Client: My target is an alpha/beta hydrolase from Actinomycetes, possibly a single domain of it: MDPELEAFVALFPRAELSDPIEERKNFAALAAAIPVPDVPGVSVEDRTVPAEPQVPIRVYRPADANAAIIWLHGGGFVMGDLATEHPWATRLAAESGVTVVSVGYRLAPENPFPAAVDDAYAVLRWTAEHAVELGVYPELISVGANTVGAT

My starting design is an 83-residue minibinder: MRSIKDITFDASELSEDDIKILLAVLRDVASGFSFTEETVEEFVAESSDYYSEDETRYKAEMFLEALREAEDDDDGILIIFLR

Here is the predicted structure of the unmutated complex.
């Protein structure tokens, strides 16, 4: 495992399924303690996608990007947000050289399936419709996520 | 650097519901959750009536198989192109 990924994962305690609100507070507090990388050449902008309800996104633009990844954070549908994903999304944009659109999708159990999927789809559609504004080719828009291997 | 894997689907062959099923499967792969019968039932209840439960399950299993073939045993990043 990437040493930086190991350190990041080690900061996240195992979720307590009986109280997702409290688990989110614990998760957010740990994420706030992670240093945000200072990566020159990656601009960051918070926006909202007009949907019902609105979907918050964070757009990471490296220099000269003409492609985009709609990024779906981990957290098992019950935790995670734009802030907890910020260090990884920044690094992804810097290392890949493409625009990253991190999605603040609604979480279960307060928003049961398919709320998170509907939010992700709305962002995908919005990004394609606004590709020119974002400086990306619409045919170069993708969807991505971390995968946790068999480890 | 983590490995980066990718897969491409022909967007002209995918309906809105297909893409939503694909996104649900991607979330399961990313989260370590398995796509379950409960997830299929919830998706059918909340979606338009374009697909039966059997068709929804078939598409979810097809997407899951495709995504699993694209990744390996190591942690990584999976990118889905819709072209």
């Amino acid at each position: 495992m990437d040493p930086e990924l190991e350190a990041f994962v080690a900061l996240f305690p195992r979720a307590e399924l009986s109280d997702p609100i409290e688990e989110r507070k614990n998760f957010a507090a740990l994420a706030a303690a992670i240093p945000v990388p200072d990566v020159p050449g990656v601009s960051v902008e918070d926006r909202t996608v007009p949907a019902e309800p609105q979907v918050p996104i964070r757009v990471y633009r490296p220099a000269d990007a003409n492609a985009a990844i709609i990024w779906l954070h981990g957290g098992g549908f019950v935790m995670g947000d734009l802030a907890t994903e910020h260090p990884w999304a920044t690094r992804l944009a810097a290392e890949s050289g493409v625009t990253v659109v991190s999605v603040g999708y609604r979480l279960a159990p307060e928003n049961p399936f398919p709320a998170a999927v509907d939010d992700a789809y709305a962002v995908l559609r919005w990004t394609a419709e606004h590709a020119v504004e974002l400086g990306v080719y619409p045919e170069l828009i993708s969807v991505g996520a971390n995968t946790v291997g068999a480890t | 650097m983590r490995s980066i894997k990718d897969i491409t689907f022909d967007a002209s062959e995918l309906s809105e519901d297909d893409i939503k099923i694909l996104l649900a499967v991607l979330r399961d792969v990313a989260s370590g959750f398995s796509f379950t019968e409960e997830t299929v039932e919830e998706f059918v209840a909340e979606s338009s009536d374009y697909y039966s439960e059997d068709e929804t399950r078939y598409k979810a299993e097809m997407f899951l198989e495709a995504l699993r073939e694209a990744e390996d045993d190591d942690d990584g990043i999976l990118i889905i192109f819709l072209r």

How does it sit?

Consultant: The structures and binding effects here are all computed, not measured. The binder's first helix lies against the target's Phe113, Val117, Ala120 and Tyr121, with a salt bridge from binder Lys20 to target Asp118. Its second helix also meets target Phe113. In its second strand, Gly76, Leu78 and Ile80 form backbone hydrogen bonds with target Thr147, Ala145 and Val143.

Client: Do p.Leu23Ile, p.Phe33Asn and p.Phe43Val together raise, lower or preserve binding?

Consultant: They are predicted to lower it sharply, leaving no reliable bound arrangement. In the starting design, our reference, binder Leu23 rests on target Ala120, Tyr121 and Val143, while binder Phe33 and Phe43 meet target Gly76 and Phe113. Reshaping one hydrophobic contact and stripping two rings may cost too much packing, though no single change can be blamed.

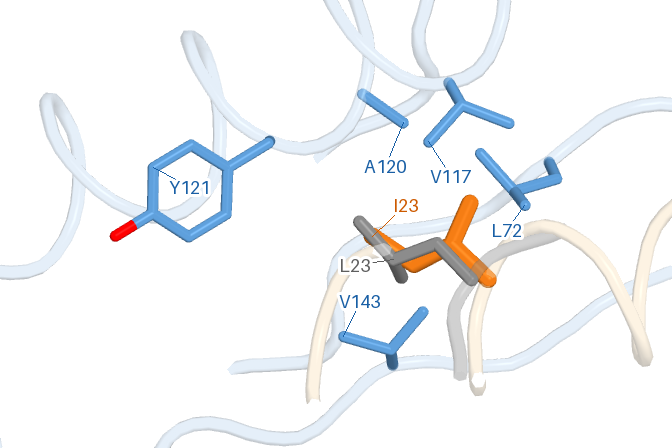
p.Leu23Ile near target Ala120, Tyr121 and Val143, with the old side chain gray, the new one orange and target residues blue. The close-ups each come from a single predicted structure, whose polar contacts are dashed; the description keeps to bonds found in a majority of the models.

Client: What affinity change is expected from p.Lys20Phe with p.Ile79Met?

Consultant: A large predicted decrease, with no dependable docking. Binder Lys20 lays its carbon chain along target Val117 and Tyr121 and pairs its charge with Asp118, which phenylalanine cannot do. Binder Ile79 only grazes the target, so I suspect the lysine's loss more.

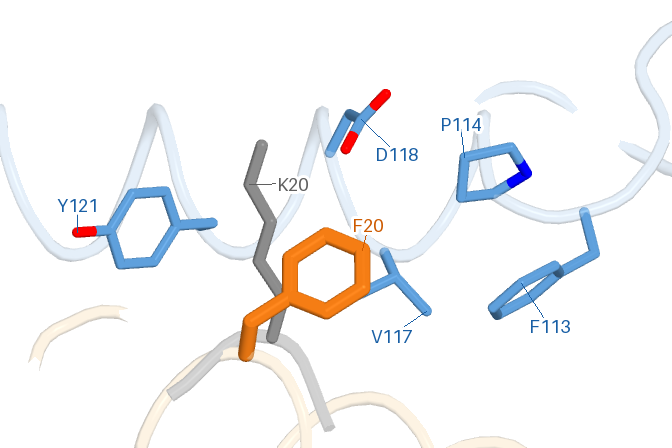
p.Lys20Phe near target Val117, Asp118 and Tyr121.

Client: Is a candidate with p.Glu16Gln, p.Phe33Tyr and p.Asp72Ser worth synthesizing for tighter binding?

Consultant: No, it is predicted to bind worse. The binder's Gln16 keeps the helix contact with target Tyr121, but Tyr33 loosens against target Gly76, and Ser72 loses the aspartate's faint contact with target Gly149. These small differences don't clearly explain the drop.

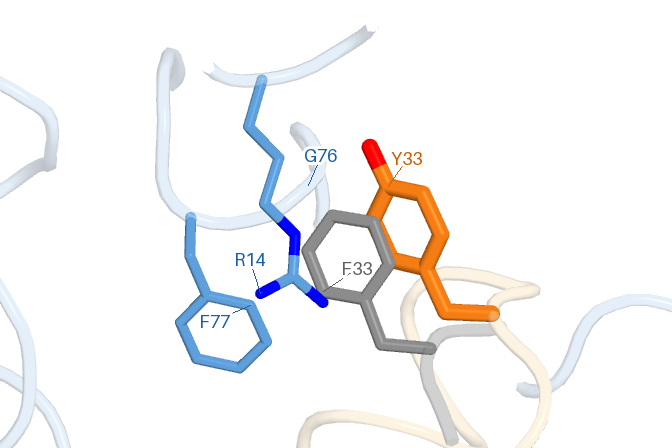
p.Phe33Tyr near target Arg14, Gly76 and Phe77.

Client: How would binding shift with p.Arg2Ile, p.Leu26Gln and p.Phe33Tyr?

Consultant: It is predicted to strengthen, so this becomes the reference. Binder Ile2 stays on target Trp88, though the arginine's hydrogen bond to Asn146 goes. In the first helix, Gln26 extends leucine's contact with target Ala145 to Leu72 and Gly144, perhaps through its longer reach. Binder Tyr33 meets both Gly76 and Phe77 of the target. That tyrosine has appeared in a loss and a gain, so its own contribution is unclear.

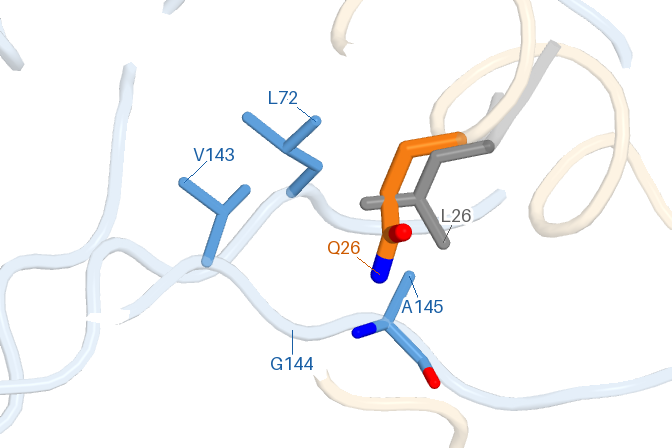
p.Leu26Gln near target Leu72, Gly144 and Ala145.

Client: Where does a candidate with p.Tyr50Ala and p.Leu78Thr stand against the reference?

Consultant: Far behind in predicted binding, with no convincing placement. Alanine removes the binder loop's ring from target Phe113 and Pro114. Threonine could still make Leu78's backbone bond to target Ala145, but its smaller, polar side chain may support the strand less well. Either could be responsible.

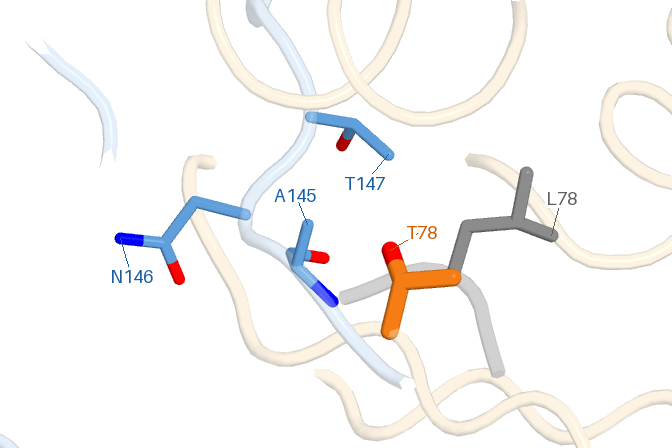
p.Leu78Thr, overlaid on the earlier design's pose, near target Ala145, Asn146 and Thr147.

Client: Does p.Lys20Val leave affinity intact?

Consultant: No, predicted affinity drops steeply, and the binder finds no trustworthy position. This lone change shows that binder Lys20 matters. Valine has neither the charge for target Asp118 nor lysine's reach along Val117 and Tyr121. Since phenylalanine also fared badly, the missing charge is a plausible common cause.

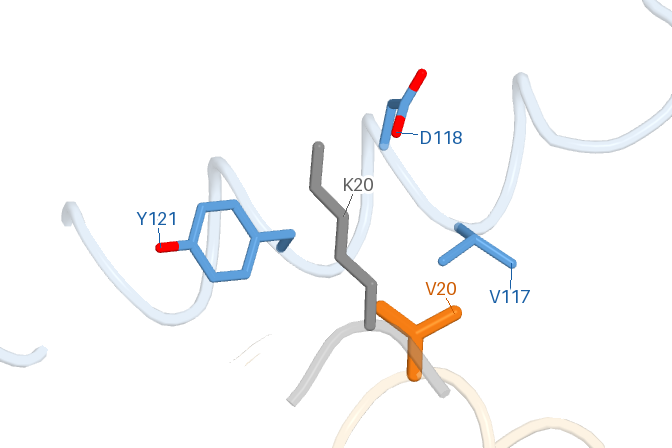
p.Lys20Val, overlaid on the earlier design's pose, near target Val117, Asp118 and Tyr121.

Client: What do p.Asp28Asn, p.Asp72Tyr and p.Leu82Val do to binding?

Consultant: They lower it greatly in the prediction. Binder Asn28 still meets target Phe77, and position 72 makes no lasting contact either way. At the end of the binder's strand, Val82 loses leucine's hold on target Leu124, possibly because it is shorter. The binder also moves, losing the backbone bond from its Ser31 to target Gly76.

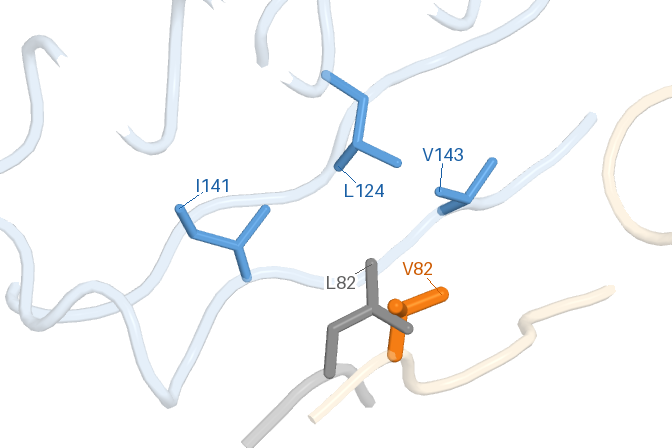
p.Leu82Val near target Leu124, Ile141 and Val143.

Client: How is affinity expected to respond to p.Ala24Gly with p.Asp73Phe?

Consultant: With a large computed decrease. Binder Ala24 fits against target Phe113 and Val117, whereas glycine only brushes Val117 and tends to destabilize helices. In a binder loop, Phe73 gives up the aspartate's contact with target Thr151. Nearby helix contacts fade too, consistent with a loosened first helix.

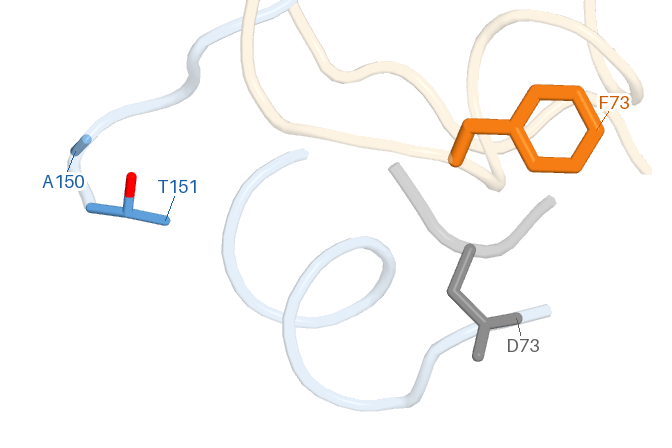
p.Asp73Phe near target Ala150 and Thr151.

Client: Would p.Lys20Ile, p.Leu78Val and p.Ile80Leu be worth making together?

Consultant: No, predicted binding is far worse, with no credible complex. The binder again loses its salt bridge to target Asp118, and it alters two strand residues paired with target Ala145 and Val143. Losing Lys20 could suffice, so this says little about the strand changes.

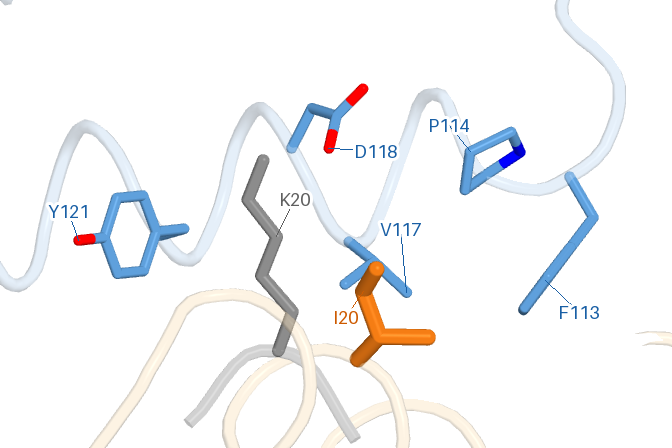
p.Lys20Ile, overlaid on the earlier design's pose, near target Val117, Asp118 and Tyr121.

Client: How would binding shift if the binder took on p.Arg27Leu?

Consultant: It is predicted to strengthen, and this candidate becomes the reference. In the first helix, Arg27 meets target Phe77, Tyr105 and Ala116. Leucine keeps those and adds Leu72 and Val117, so this greasy pocket seems to prefer a hydrophobic side chain to a charged one. The binder resettles, losing some contacts but gaining backbone bonds from its Ala30 and Phe35 to target Gly75 and Ala150.

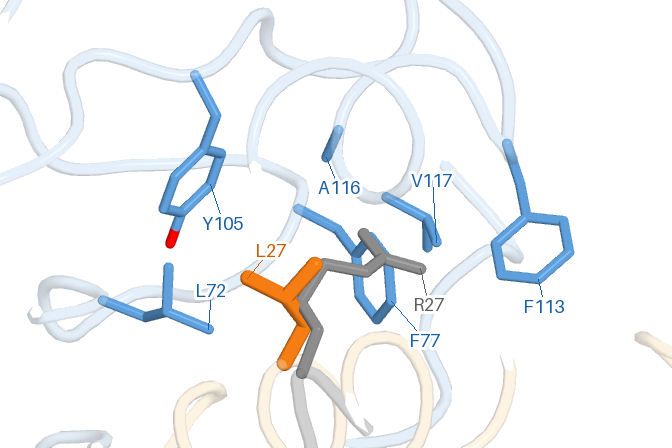
p.Arg27Leu among target Leu72, Phe77, Tyr105, Ala116 and Val117.

Client: Where do p.Phe35Glu and p.Tyr50Trp put the binder relative to the reference?

Consultant: Far behind, by prediction. Both sit in binder loops. Glu35 loses phenylalanine's packing and backbone bond with target Ala150, while Trp50 keeps target Pro114 but lets go of Phe113, and the binder shifts. The new charge or the larger ring could each be a poor fit.

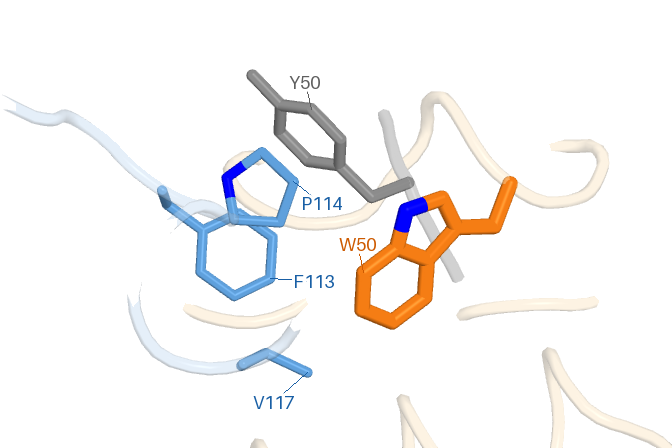
p.Tyr50Trp near target Phe113, Pro114 and Val117.

Client: Does affinity survive p.Ser31Asp with p.Tyr33Gly?

Consultant: Yes, predicted affinity is about the same, so the reference stays. At the end of the first helix, Asp31 sits more closely on target Gly76 than serine does. Binder Gly33 gives up tyrosine's contacts with target Val9 and Phe12, and the backbone bonds to target Gly75 and Ala150 disappear. Those contacts may be dispensable, or the aspartate may compensate.

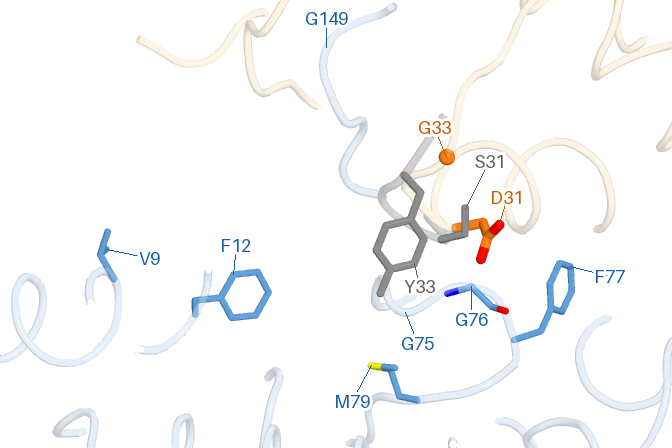
p.Tyr33Gly and p.Ser31Asp near target Val9, Phe12, Gly75 and Gly76.

Client: Does p.Met1His raise, lower or preserve binding?

Consultant: It preserves predicted binding, and is not carried forward. The binder's terminal methionine only skims target Arg91 and Glu95, and histidine makes no persistent contact, so this end probably contributes little.

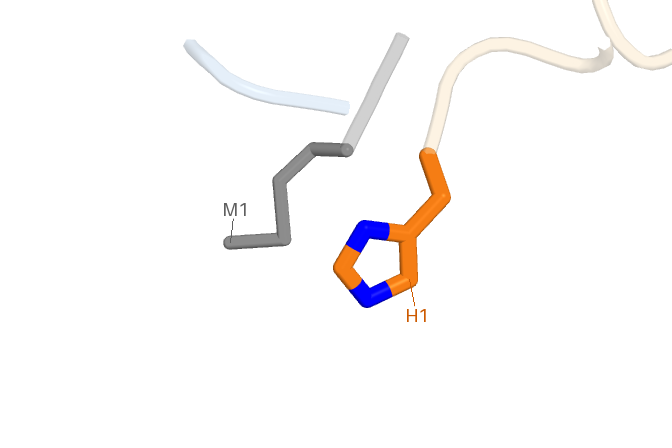
p.Met1His, with the old binder overlaid on the new pose and no target residue close enough to draw.

Client: What affinity change do you expect from p.Met1Ser with p.Asp28Phe?

Consultant: A predicted increase, making this the reference. Binder Ser1 stays clear of the target. In the first helix, Asp28 hardly reaches target Phe12 and Phe77, whereas Phe28 settles against Phe8 and Leu11 on a target helix. A ring suits that hydrophobic surface and is the likelier source of the gain, although it is not tested alone.

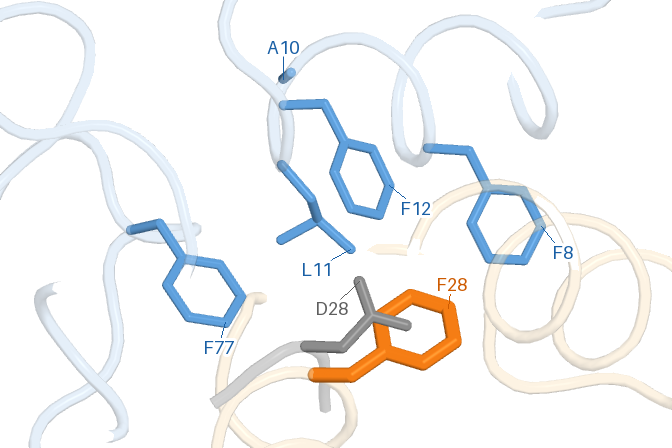
p.Asp28Phe near target Phe8, Leu11, Phe12 and Phe77.

Client: Is a candidate with p.Tyr51Val and p.Ala70Asn worth synthesizing?

Consultant: No, it is expected to bind much worse. The binder's loop residue Tyr51 leans on target Phe113, a contact valine loses. Binder position 70 is off the interface either way. The missing ring is the more obvious suspect, though asparagine might disturb the binder's own fold.

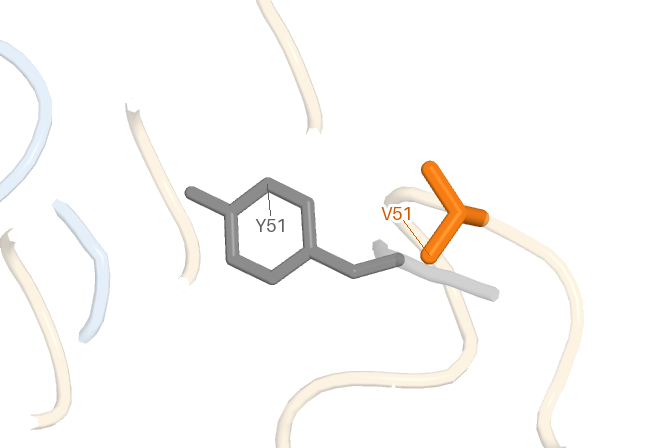
p.Tyr51Val, with the old binder overlaid on the new pose and no target residue close enough to draw.

Client: Which way would binding move with p.Tyr33Leu and p.Phe81Tyr?

Consultant: It is predicted to hold about steady, so neither is kept. Binder Leu33 trades tyrosine's current contact, target Ala7, for a light touch on Gly149 and Ala150. In the strand, Tyr81 meets target Ser142 just as phenylalanine does, with no apparent benefit from the hydroxyl.

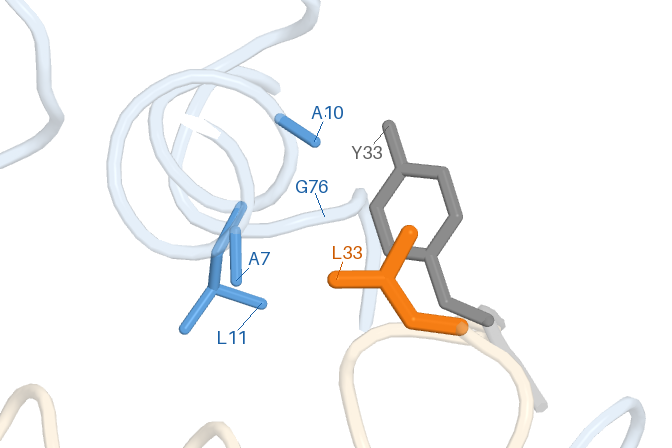
p.Tyr33Leu near target Ala7, Ala10, Leu11 and Gly76.

Client: How does a candidate with p.Glu38Pro, p.Glu42Asn and p.Glu46Asp compare with the reference?

Consultant: It falls far behind in predicted binding. All three lie in the binder's second helix. Pro38 loses a marginal contact, Asn42 leaves target Leu5 and Phe8, and Asp46 leaves target Phe12. The binder shifts, and its Phe43 comes off target Phe113. Shorter side chains that favor helices less may cost both reach and stability.

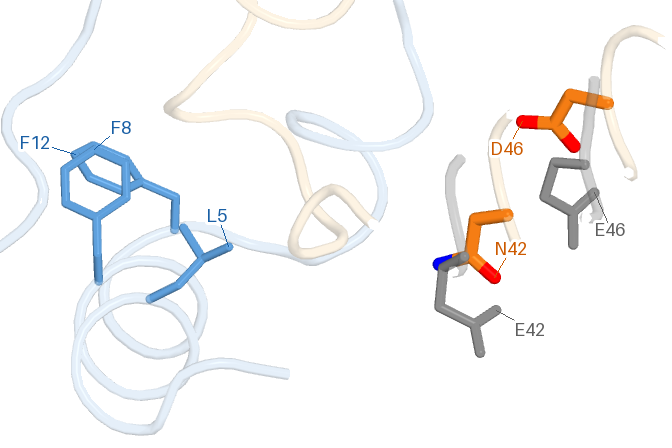
p.Glu42Asn and p.Glu46Asp near target Leu5, Phe8 and Phe12.

Client: Which design is best overall?

Consultant: The one carrying p.Met1Ser, p.Arg2Ile, p.Leu26Gln, p.Arg27Leu, p.Asp28Phe and p.Phe33Tyr. It is predicted to bind far better than the start, with a confidently modelled interface: SISIKDITFDASELSEDDIKILLAVQLFVASGYSFTEETVEEFVAESSDYYSEDETRYKAEMFLEALREAEDDDDGILIIFLR

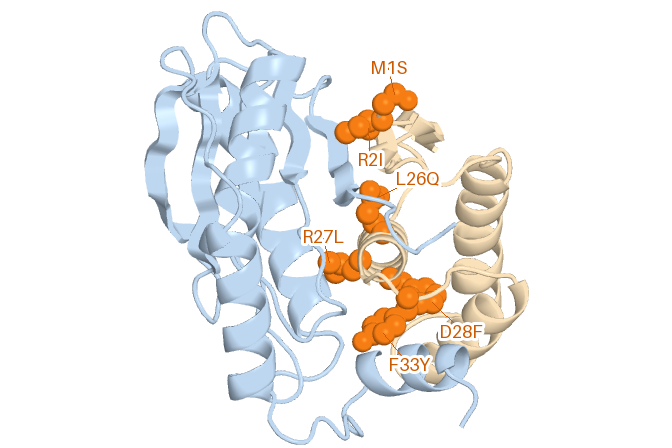
The final complex, with the target pale blue, the binder pale orange and side chains that differ from the start as orange spheres.

Client: So what does this target want from a binder?

Consultant: The predictions favor a hydrophobic helix face with a well-placed charge. The firmest evidence, from single changes, supports binder Lys20 beside target Asp118 and binder Leu27 in the pocket of target Leu72, Phe77, Tyr105, Ala116 and Val117.

Combined changes suggest keeping the binder's Leu23, Ala24 and Gln26 along that helix, with Phe28 against target Phe8 and Leu11. They also favor the binder's aromatic Phe43, Tyr50 and Tyr51 around target Phe113, and its long Glu42 and Glu46 against the target's Leu5, Phe8 and Phe12. The binder's strand should keep its backbone pairing with target Val143, Ala145 and Thr147, with Leu82 reaching target Leu124.

Binder positions 1, 31, 33 and 81 tolerate some variation. The predictions argue against a hydrophobic replacement for binder Lys20 and, less firmly, against shrinking its packed side chains or putting glycine or proline in its interface helices.